# Side-chain swaps in a nanobody directed at the toxin RelE

The site considered here, on the addiction module toxin RelE from Bacillota, poses a problem of mixed chemistry. Its helices present leucine and isoleucine side chains among lysines, while the neighbouring strand and loops carry both acidic and basic groups. A binder has to accommodate greasy and charged surfaces within one footprint.

Target sequence: MNKITFESYKRKNGHDEFIEWIQKLPKKDSAKLLRIIKETEVNGMLVAQRLKWVKKIDTNLYELRSKVGSNIQRAIYFHVVNGRYVITHGFTKKNAKTPLHEIEHAKEIRKEWYNHEN

Starting nanobody sequence: QVQLQESGGGLVQAGGSLRLSCTVSGRTRSTLTMGWFRQAAGKGREFVAAMNWIFGDTYHTDSVKGRFTISKDSAKNTMYLQMNSLKPEDTAVYYCAHPKGLFGDPPNPDSYNWGQGTQVTVSS

A model of the two together, with the target as the first chain:
Amino acid sequence: MNKITFESYKRKNGHDEFIEWIQKLPKKDSAKLLRIIKETEVNGMLVAQRLKWVKKIDTNLYELRSKVGSNIQRAIYFHVVNGRYVITHGFTKKNAKTPLHEIEHAKEIRKEWYNHEN
Amino acid sequence: QVQLQESGGGLVQAGGSLRLSCTVSGRTRSTLTMGWFRQAAGKGREFVAAMNWIFGDTYHTDSVKGRFTISKDSAKNTMYLQMNSLKPEDTAVYYCAHPKGLFGDPPNPDSYNWGQGTQVTVSS
Repeated sequence: MNKITFESYKRKNGHDEFIEWIQKLPKKDSAKLLRIIKETEVNGMLVAQRLKWVKKIDTNLYELRSKVGSNIQRAIYFHVVNGRYVITHGFTKKNAKTPLHEIEHAKEIRKEWYNHEN
Repeated sequence: QVQLQESGGGLVQAGGSLRLSCTVSGRTRSTLTMGWFRQAAGKGREFVAAMNWIFGDTYHTDSVKGRFTISKDSAKNTMYLQMNSLKPEDTAVYYCAHPKGLFGDPPNPDSYNWGQGTQVTVSS
């Protein structure tokens, strides 16, 4: 039985979009999102889905979901193998739907990640 | 591969001070925390201190609170453990711990990459 582990994609130049974005969020927003990620690792995907912490948005693309008041944060991730998941990036949601450009950006990062791991 | 290089250990008399360093190099995954563990002869590896670098929070085990201070120099990719007012019971091999993902899980040693350790010996 493999434990769920989230990592975030770090480019060869050392930049990690998710981490850099998290550092710029208000403390309450970043703390809540990071707690949801940790609790997803602890409780598993079935629990996270039941609690609406995660949602599938495309083939092998999912989002972690967090809200503090009117502030809505999303982190997109994909599954690799066993319990290993990779966060591509995060964004603040301003509209009702996840913008298409965020989904396309996540697909570009996923492709880049596989090229680096191959 | 991640490489963790610890330094700063040694022999010191009770009441003395040491500063441990852990330099992180090679290809690393991002993590939100890093920490120090220690292992005394004949005992299990125990948590000493950790730093959450996003929030600035530090966590220390009760026996070292007020005496040990964890810090980080992000420009040098180096984590420090300043150890003051050292006691003989602080004698142990000290290990730098770098989580394999965004978070480590202290009860699970396999959730970390470890350094080789540095010996700290505190004589009375």

All structures and outcomes below were computed by structure prediction rather than measured, and real binding may differ. Residues are numbered sequentially along each chain, not by an antibody scheme.

In the starting design, CDR1 lay against target residues E7, K10, D16, I19 and L34. CDR2 met the helical surface from I22 to L34, and CDR3 reached from K3 and the strand at F6 to the helix bearing I37 and K38. Each variant was built on, and compared with, the best design so far.

## S30Y + W53S + F55R + D57Y

This set of CDR1 and CDR2 swaps was predicted to be severely damaging. Binder Y30 stayed against target I19 but lacked the serine's hydrogen bond to D16. Binder F55 had covered target K27, S30, A31 and L34, whereas arginine only lay along K27 and hydrogen-bonded to target S30. Y57 gained a hydrogen bond to K27, and position 53 made no lasting contact in either form. Binder I54 also left I22, and D105 lost its salt bridge to K3. Reduced nonpolar coverage may have contributed, but no single swap can be blamed.

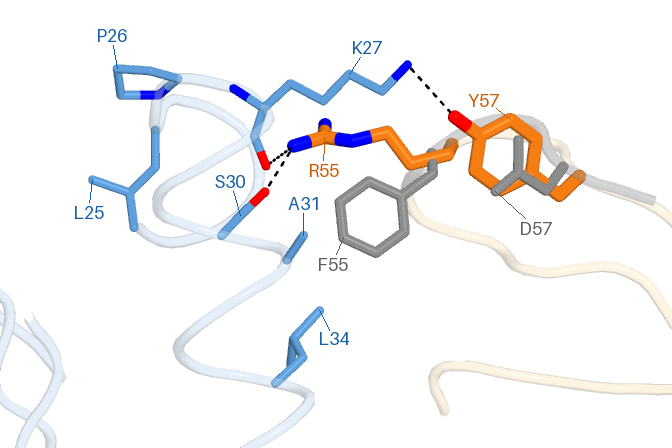
F55R and D57Y near target K27, S30, A31 and L34, with old side chains in gray, new ones in orange and target residues in blue. Only one of the repeated predictions is pictured each time, with dashes for its possible hydrogen bonds; the discussion ignores those that don't recur across predictions.

## R29K

Lysine at this CDR1 position was predicted to be damaging. The arginine had lain against target E7 and formed a salt bridge with it, despite the nearby positive charge of target R84. Lysine rested on G14 instead. Although binder L102 gained contact with I37, T28 lost a hydrogen bond to K10 and binder S30 lost its bond to D16. Positive charge alone was evidently not enough to hold the loop in place.

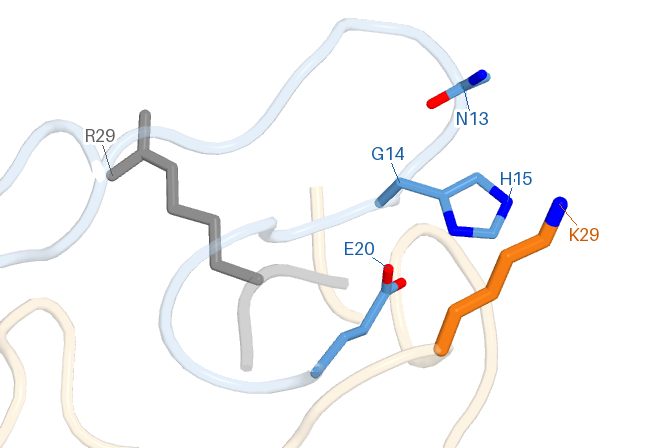
R29K near target N13, G14, H15 and E20, with the old binder superimposed on the new pose.

## L32R

The prediction for L32R, in CDR1, was heavily damaging. Leucine had touched target I19 and L34, but with arginine the nanobody could not be placed reliably. A long, charged side chain was probably a poor match for these hydrocarbon neighbours.

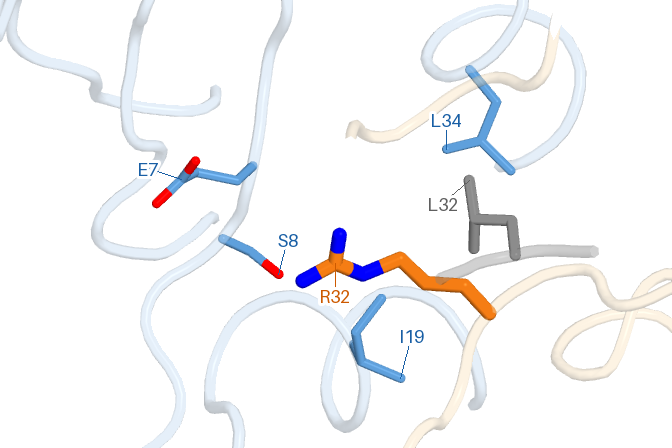
L32R near target E7, S8, I19 and L34, with the variant superimposed on the earlier design's pose.

## R29G

Removing the side chain at position 29 was predicted to be damaging. Glycine gave up both the salt bridge and the close contact with target E7 and merely grazed K10, while binder F55 slipped off target S30. As with lysine, the setback coincided with leaving E7, although glycine may also have loosened the loop.

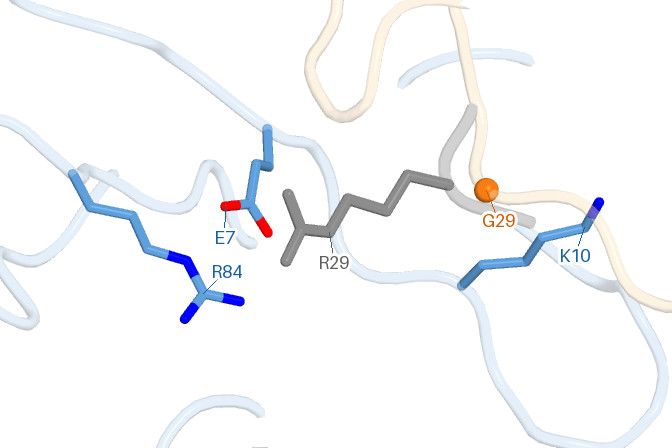
R29G with target E7, K10 and R84.

## T28F + T33V + W53L + D105Y

Together, these swaps were predicted to be advantageous, and all were carried forward. In CDR1, F28 kept the backbone hydrogen bond to target K10 but lost the threonine's additional bond. Positions 33 and 53 had no persistent target contact before or after. In CDR3, Y105 surrendered the aspartate's salt bridge to K3 without finding a new partner, and binder F55 lost touch with L34. These contacts do not explain the gain, which cannot be assigned to any one swap.

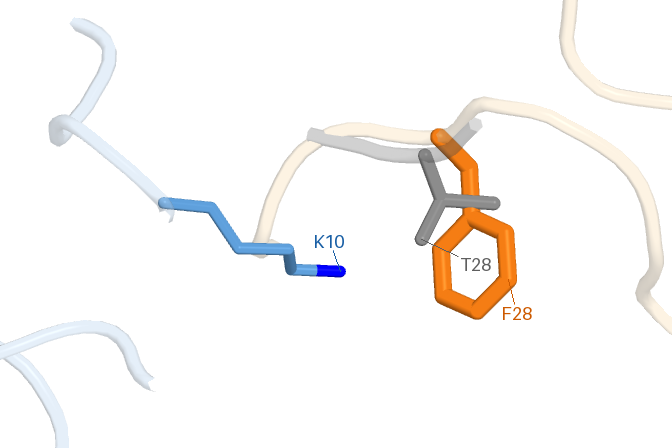
T28F beside target K10.

## F28I + R29Q + S30T + F103L

This combination was predicted to be strongly damaging. Binder I28 only brushed target K10, without the backbone hydrogen bond. Q29 stayed against E7, with a hydrogen bond replacing the salt bridge, and T30 preserved the serine's contacts with D16 and I19. In CDR3, F103 had spanned target L34, I37 and K38, but leucine no longer reached L34. New contacts from binder L102 to S8 and F18, and from Y105 to V42, did not compensate. The losses at K10 and L34 are both plausible causes.

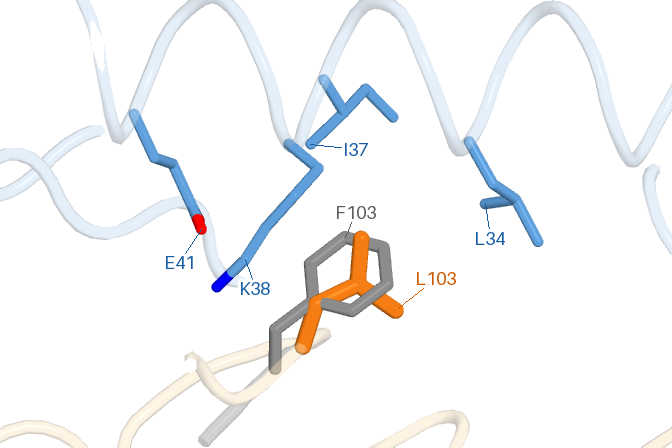
F103L with target L34, I37, K38 and E41.

## P107Y

Tyrosine at position 107 of CDR3 was predicted to be advantageous and was retained. Neither the proline nor the tyrosine made sustained contact with the target. Nearby binder Y105, however, settled against target K38 and V42 and hydrogen-bonded to E41. The benefit was therefore probably indirect: replacing proline may have let the loop bring the ring and hydroxyl of Y105 onto the helix.

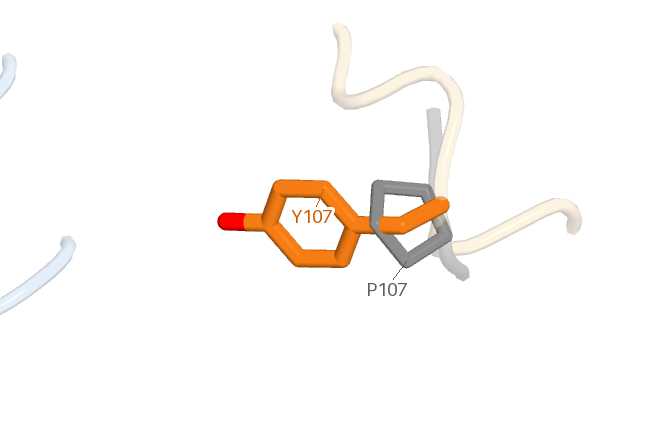
P107Y, with no target residue close enough to be drawn.

## F28Y

F28Y was predicted to be tolerated, with essentially no change, so phenylalanine stayed. Both residues hydrogen-bonded to target K10 through the backbone, an interaction that would have little use for the added hydroxyl.

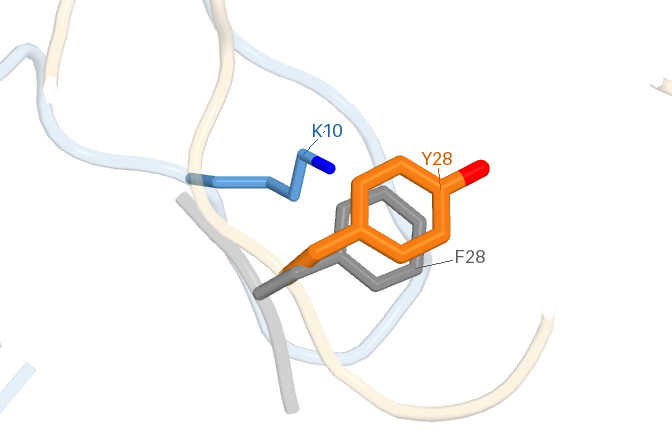
F28Y beside target K10.

## R27G + R29Y + S30D + F103L

A severely damaging effect was predicted for these swaps, which left the nanobody without a dependable placement. Binder R27 had only skimmed target H116 and E117, but R29 had engaged E7, S30 had met D16 and I19, and F103 had covered L34, I37 and K38. An aspartate at position 30 could have been repelled by target D16, though its effect cannot be separated from the others.

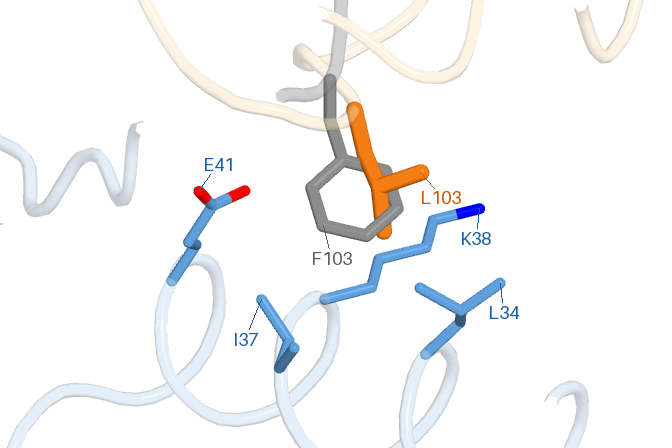
F103L with target L34, I37, K38 and E41.

## F103V

On its own, F103V was predicted to be highly damaging. Valine touched target K38 but fell short of L34 and I37, and binder Y105 lost its hydrogen bond to E41. Added contacts from binder L32 to I19 and from L102 to F18 did not make up the difference. This isolated swap suggests that hydrophobicity alone was insufficient, and that the reach of the aromatic ring across the helix mattered.

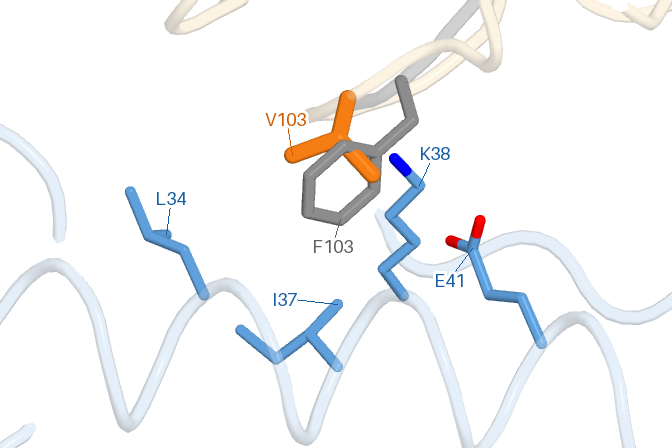
F103V with target L34, I37, K38 and E41.

## R29F + F55D + G101S + F103V

This variant, too, was predicted to be severely damaging, and no credible arrangement of the complex emerged. It replaced binder R29 at target E7, F55 at K27, and F103 on the helix, along with G101, which had lightly touched T5 and F6. F103V had already been costly alone, so the result says little about the other swaps.

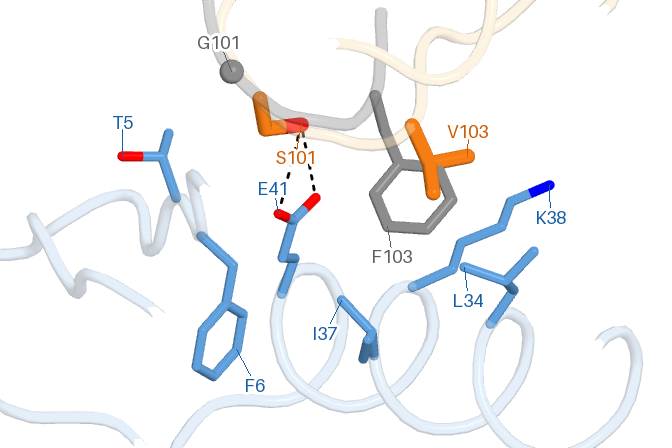
F103V and G101S with target T5, F6, L34, I37, K38 and E41.

## F28Y + L32E + G101F + Y105G

The joint effect of these swaps was predicted to be damaging. Binder E32 traded contact with target L34 for a salt bridge to K38, and F101 rested on T5. Glycine at 105 abandoned K38, E41 and V42, while Y28 lost the backbone bond to K10. Binder L102 also stopped lying against F6 and E7. In CDR2, I54 and F55 gained L34, and I54 exchanged its close contact with Q23 for a backbone hydrogen bond. The new interactions apparently did not offset the losses along the strand and helix.

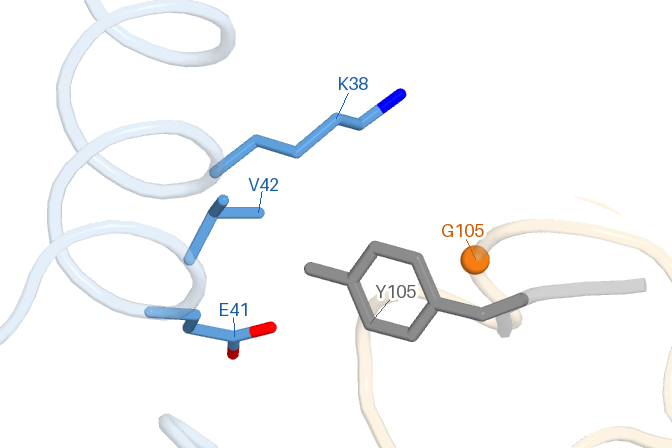
Y105G with target K38, E41 and V42.

## L32V

Shortening binder L32 to valine was predicted to be advantageous, and the swap was kept. Valine maintained the contact with target L34, binder F55 regained that same residue, and N108 in CDR3 formed a hydrogen bond to K3. Unlike arginine or glutamate, valine preserved the nonpolar character of the position, and its smaller size may have let neighbouring loops sit closer.

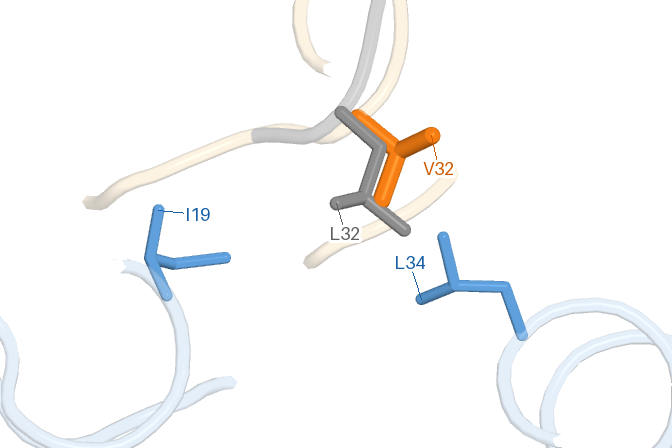
L32V with target I19 and L34.

## L102F

Enlarging L102 in CDR3 was predicted to be damaging. Leucine had lain against target F6 and E7, with a backbone-to-backbone hydrogen bond to F6. Phenylalanine extended its contacts to S8, F18, I19 and I87, but that bond disappeared, as did the contacts of binder I54 with I22 and N108 with K3. The larger ring may have pushed the backbone away from the strand, at a cost that broader contact could not repay.

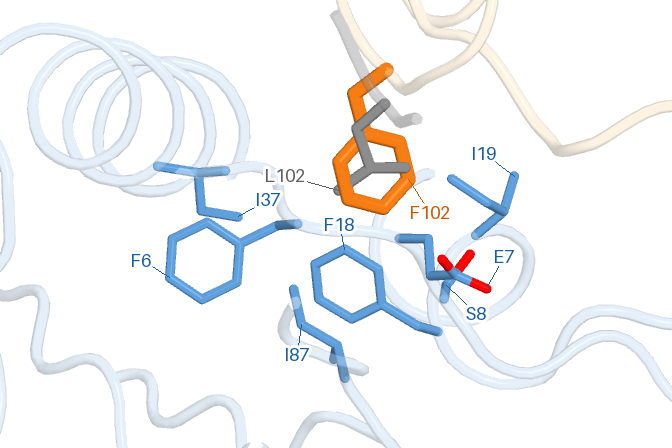
L102F with target F6, E7, S8, F18, I19, I37 and I87.

## R29T

Threonine at position 29 was predicted to be tolerated, leaving the design about level, and arginine was retained. T29 stayed against target E7 without the salt bridge or the like-charge proximity to R84, while binder N108 lost its bond to K3. Lysine and glycine, tested in the starting design, had both left E7. Contact with E7 may therefore matter more than charge.

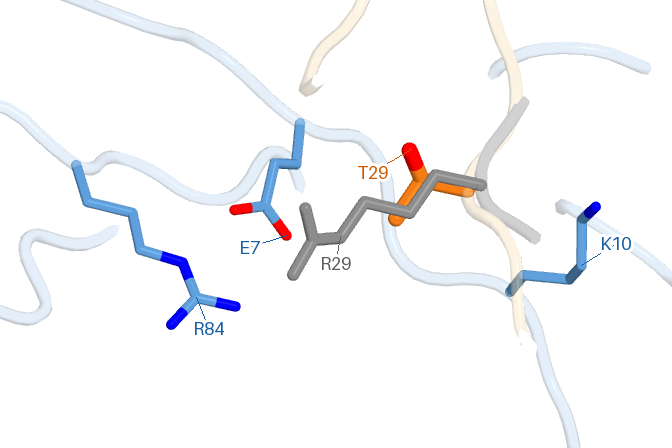
R29T with target E7, K10 and R84.

## The final design and what the site favors

The best design overall carried T28F + L32V + T33V + W53L + D105Y + P107Y. It was predicted to be far better than the start, with a confidently modelled interface.

Final nanobody sequence: QVQLQESGGGLVQAGGSLRLSCTVSGRFRSTVVMGWFRQAAGKGREFVAAMNLIFGDTYHTDSVKGRFTISKDSAKNTMYLQMNSLKPEDTAVYYCAHPKGLFGYPYNPDSYNWGQGTQVTVSS

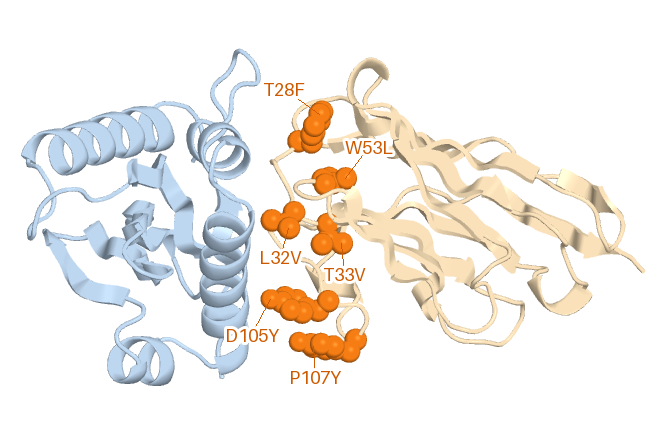
The whole final complex, with the target in pale blue, the binder in pale orange and side chains that differ from the start as orange spheres.

The predictions favor nonpolar coverage of the target helices. The clearest evidence was for a large aromatic side chain at binder position 103, spanning L34, I37 and K38, and a compact hydrophobic one at 32, beside L34. Binder I54 and F55 extended this coverage toward I19, I22 and K27, although neither was tested alone. Tyrosine at 105 suited K38, E41 and V42, apparently helped by tyrosine in place of proline at 107.

Along the strand and loops, the predictions favor a leucine at binder position 102 whose backbone pairs with target F6, and a residue at 29 that stays against E7, whether arginine or threonine. Phenylalanine and tyrosine served equally at 28, where the backbone bonded to K10, and a small hydroxyl-bearing residue at 30 maintained the bond to D16. They argue against charge at 32, a smaller side chain at 103, lysine or glycine at 29, and added bulk at 102 that sacrifices the backbone hydrogen bond.